# A minibinder against an EthD domain protein

A methionine projected from a helix of the target, a bacterial EthD domain-containing protein, into a cluster of nonpolar side chains on a 91-residue minibinder. All structures and binding effects here were computed, not measured, and may be mistaken.

Target sequence: MIKVLVAGKRKPGLSRHQMQHHALSVHADLVKSAPGFWQHCHRYVQNHVIGGFGLADGQLVTTDATDFDVVAEFWFDSTDSAMKAWTSDDYLNLLRPDELKIADSDAPFLMLYGTEHVIGGSDPAMRGSFS

Starting binder: MKFSEAKKDKNFKFLFVAAFELKGKFYGAIFFQNKKTGKIKVYVKAPVKKMPKSDRDELKELVKKWLKKQFGITDADVRLFNPDDEDDDEV

That methionine, target M83, met binder F3, K7, F14, V17, I30 and F32. Nearby lay the target's L92–L100 helical stretch, S105–F109 loop and strand residues M111 and Y113. Each binder mutant was compared with the parent sequence, the best design up to that point.

## The binder's sheet and first helix

A19E/F26V greatly reduced predicted binding. In the parent, A19 on the first strand lay against target R96, and F26 on the second covered target L92, R96, P97 and L100. The mutant could not be placed reliably. Valine probably covered too little of that patch, though glutamate may also have fitted badly.

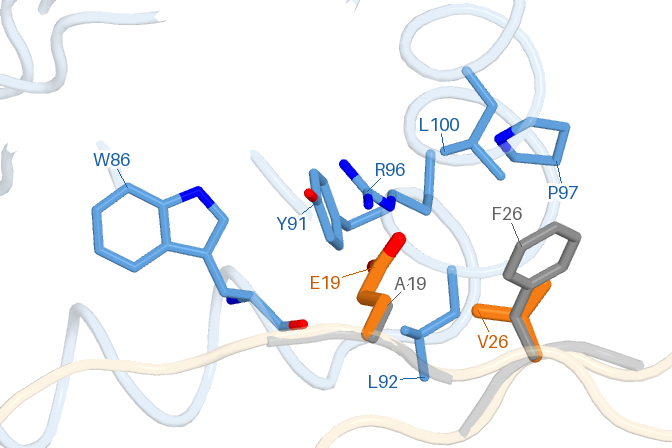
A19E/F26V overlaid on the parent's pose near target L92, R96 and L100, with old side chains gray, new ones orange and target residues blue. The close-ups each come from a single predicted structure, whose polar contacts are dashed; the discussion ignores those that don't recur across predictions.

L15M/V17L was a far poorer predicted binder. On the first strand, L15 had only grazed target M111 and Y113, whereas V17 rested on target M83 and W86. No dependable complex emerged, suggesting that shape mattered here as well as hydrophobicity.

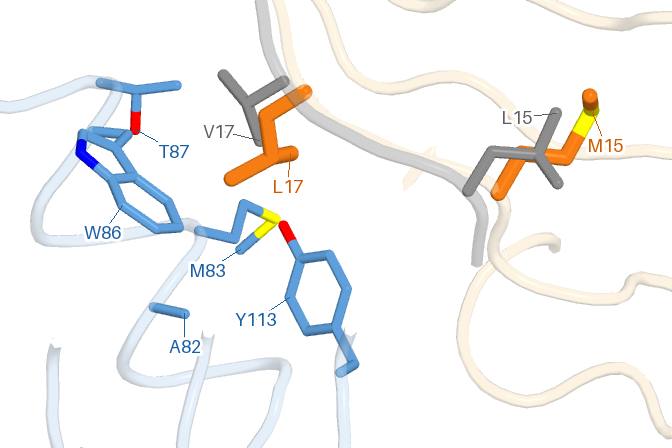
L15M/V17L beside target M83, W86 and Y113.

F3L/F14I was predicted to destabilize the complex severely. F3, in the first helix, had touched target M83. F14, in the first strand, had contacted target T79, M83 and Y113, with a backbone hydrogen bond to Y113. The binding mode became uncertain, perhaps because smaller aliphatic groups could not replace the flat rings.

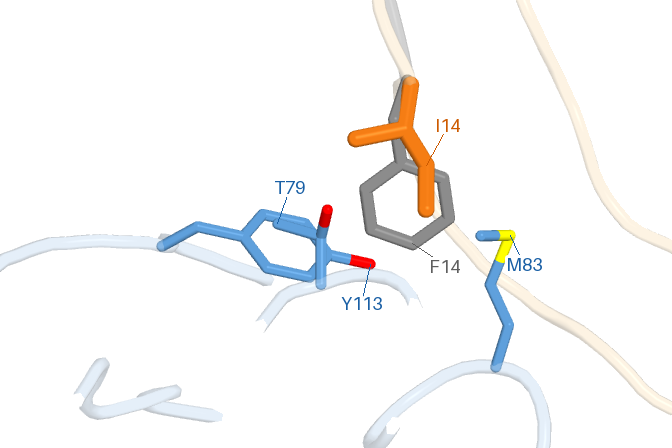
F14I among target T79, M83 and Y113.

F26Y/G28T was far inferior by the score. G28, on the second strand, had skimmed target T87 and L92, beside the patch under binder F26. Either the added hydroxyl or the branched threonine might have crowded this face, but no trustworthy pose was available to check.

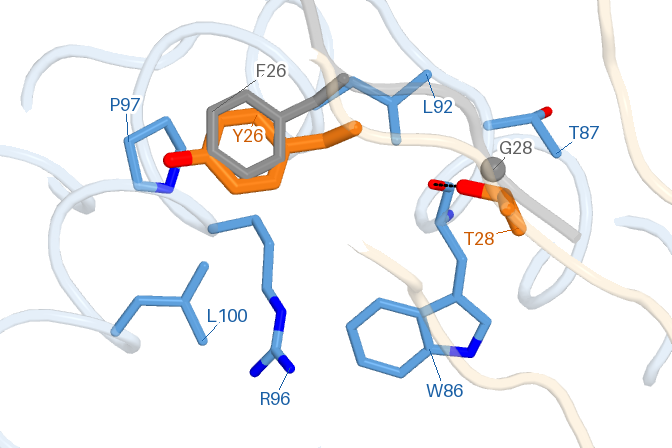
F26Y/G28T facing target T87, L92, R96 and P97.

With F16Y/V17T, predicted binding was reduced. On the first strand, Y16 kept target M111 and added F109, while T17 kept target M83 but lost W86. A polar hydroxyl in that nonpolar spot may have cost more than the tyrosine offered.

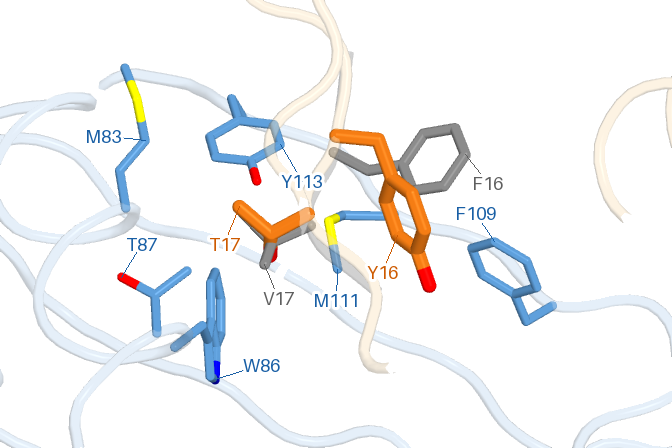
F16Y/V17T with target M83, W86, F109 and M111.

## The rim, at target F109 and K84

W66F was predicted to be deleterious. The tryptophan, on the binder's second helix, had leaned on target F109, which the smaller ring apparently could not reach. The hydrogen bond from binder Q70 to the target D106 backbone also disappeared.

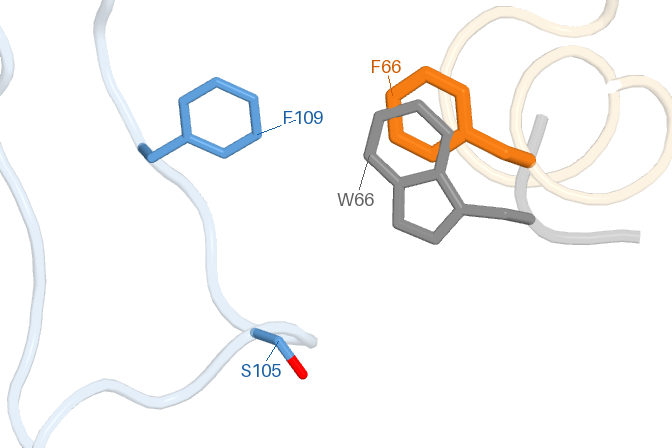
W66F near target S105 and F109.

P83Y improved predicted binding and entered the parent sequence. The binder's loop proline had made no lasting contact, whereas tyrosine lay against target K84, plausibly along the lysine's aliphatic stem. Binder K45 also gained packing against target T87. These gains seemingly outweighed the loss of W66's contact with target F109 and Q70's bond to target D106.

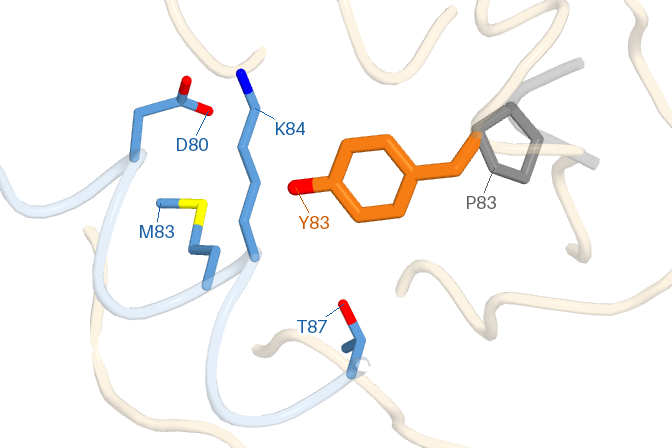
Binder P83Y alongside target D80, M83, K84 and T87.

## Around target M83 and R96

F3Q/F14E, made on the P83Y parent, sharply reduced predicted binding. Both rings had bordered target M83, with F14 also reaching target T79 and Y113, and the mutant had no well-defined placement. An amide and a carboxylate were probably costly to bury against methionine.

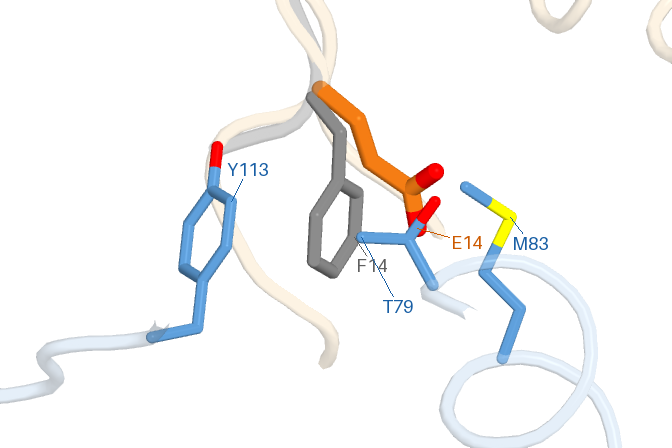
F14E superimposed on the parent's pose, with target T79, M83 and Y113.

V17I gave a poorer predicted binder. Isoleucine retained target M83 and W86 and even added A82, so the contacts alone did not explain the result. One extra methylene may have strained an already snug fit.

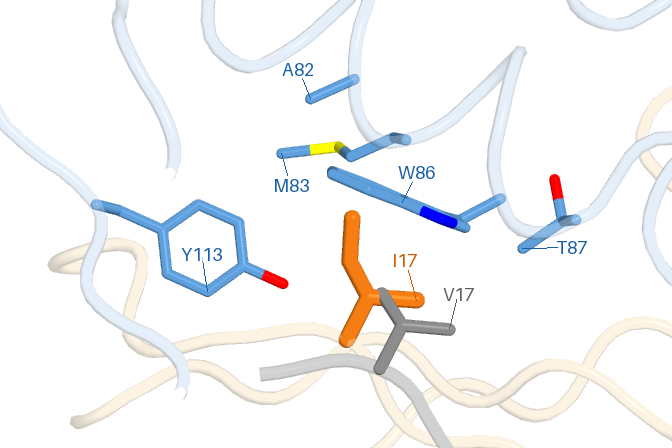
V17I next to target A82, M83 and W86.

F14V/L15V was predicted to be strongly deleterious. F14 had spanned target T79, M83 and Y113, while L15 merely brushed Y113. No reliable arrangement was found. Loss of the ring seemed the likelier cause, although F14 was never changed alone.

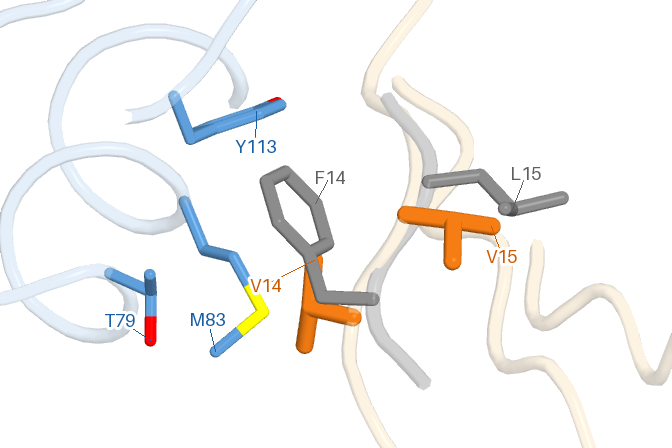
F14V/L15V opposite target T79, M83 and Y113.

For F26Q/I30Q, predicted binding was greatly reduced. F26 had covered the target's L92–L100 patch, and its strand neighbor I30 had sat on target M83 and T87. The partners no longer docked convincingly, presumably because flexible, polar glutamines were poor substitutes for nonpolar packing.

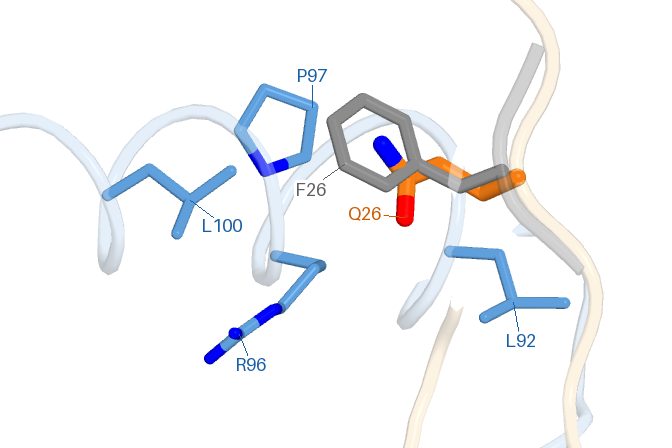
F26Q laid onto the parent's pose, with target L92, R96, P97 and L100.

## The target's S105–F109 loop and neighboring helices

A18Y/I73L was superior by the score, and both mutations were carried forward. A18, on the first strand, had lacked a persistent partner. Tyrosine hydrogen-bonded to the target S105 backbone and packed against target F109, which binder W66 also regained. Loop position 73 made no steady contact before or after, so the tyrosine's ring and hydroxyl were the likelier, though unproven, source of the gain.

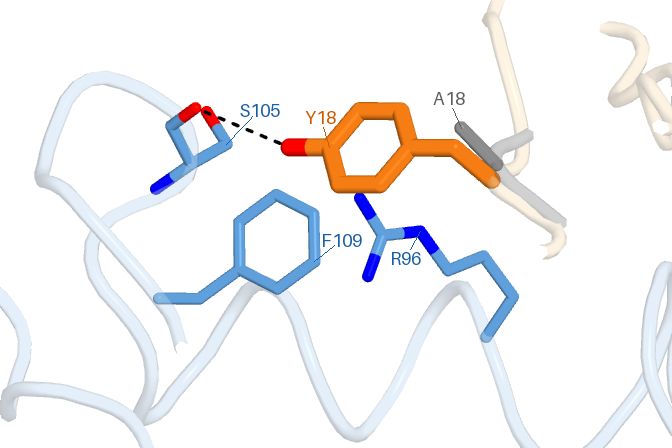
A18Y amid target R96, S105 and F109.

V17F/E21V was predicted to destabilize the complex relative to this new parent. F17 kept target W86 and reached Y91 and M111, but gave up M83. Farther along the strand, V21 only grazed target L100, where glutamate had made no stable contact. As with the other replacements at 17, valine's compact, nonpolar shape seemed to fit better.

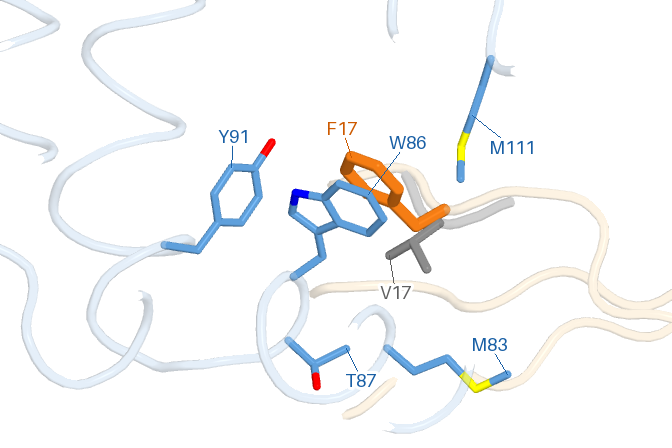
V17F with target M83, W86, Y91 and M111.

G28H/I30N produced a much poorer predicted binder. G28 had lain at the fringe of target W86, T87 and L92, and I30 against target M83 and T87. The mutant's position was unresolved. Histidine, like threonine earlier, may have needed more room than glycine left, and asparagine would have put a polar group beside the methionine.

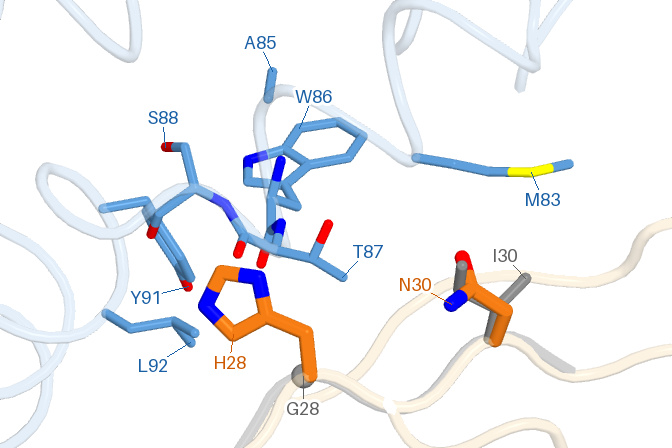
G28H/I30N overlaid on the parent's pose, near target M83, W86, T87 and L92.

K7Y reduced predicted binding. On the binder's first helix, tyrosine still touched target D80 and M83 but could not form lysine's salt bridge with D80. The positive charge therefore appeared to be the useful feature.

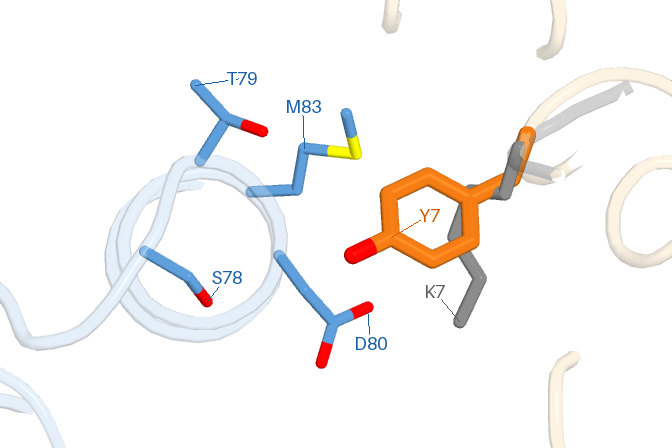
K7Y beside target T79, D80 and M83.

K35L/Q70R was predicted to be beneficial, and both mutations were kept. On the second helix, Q70 had scarcely reached target D106. Arginine packed against it and hydrogen-bonded to the backbone of target S105 and A107, as suits a long side chain with several donors facing loop carbonyls. Binder F14 gained target M111, while W66 lost target F109. Loop position 35 had no consistent target contact in either form, so R70 probably contributed more, though it was not tested alone.

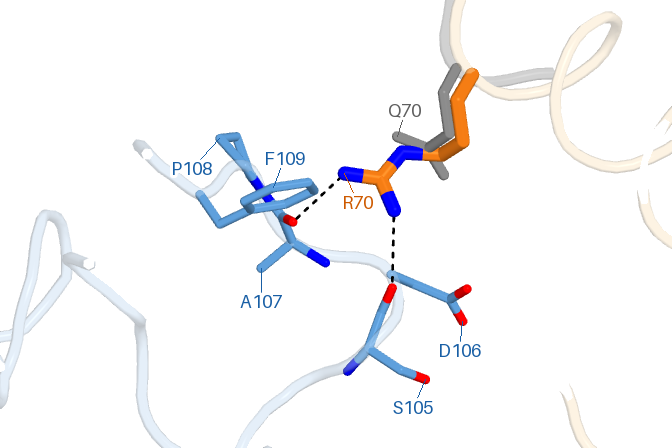
Q70R along target S105, D106 and A107.

## The interface as a whole

The best design combined A18Y/K35L/Q70R/I73L/P83Y and was a far better predicted binder than the start. In its confidently modelled interface, Y18 also hydrogen-bonded to target R96.

Final binder: MKFSEAKKDKNFKFLFVYAFELKGKFYGAIFFQNLKTGKIKVYVKAPVKKMPKSDRDELKELVKKWLKKRFGLTDADVRLFNYDDEDDDEV

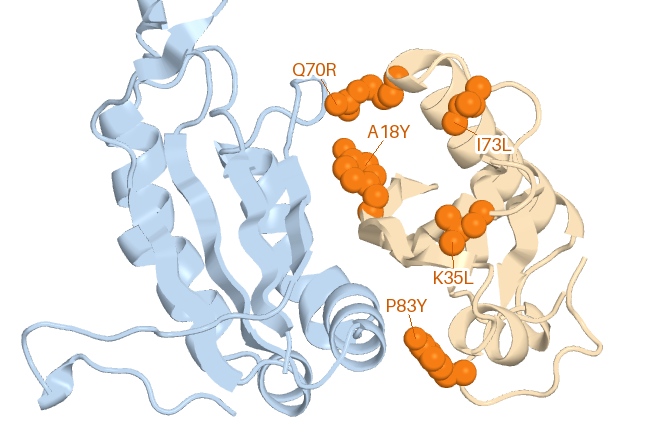
The final complex, with the target pale blue, the binder pale orange and side chains that differ from the start as orange spheres.

The predictions favored keeping the binder's nonpolar center: F3, F14, I30 and F32 around target M83, valine at 17 against target M83 and W86, F16 on target M111, and F26 over the target's L92–L100 patch, flanked by small residues at 19 and 28. Mutants that shrank the rings, added bulk or introduced polarity there fared worse, although most carried paired mutations and F32 was never varied.

At the rim, the predictions favored lysine at 7 for target D80, tyrosine at 83 for target K84, and long hydrogen-bond donors, Y18 and R70, for the backbone of the target's S105–A107 segment, beside binder K69's salt bridge to target D106. Tryptophan was preferred to phenylalanine at 66, even though its contact with target F109 came and went. Every predicted gain left the central residues in place and recruited a position that had made little or no contact.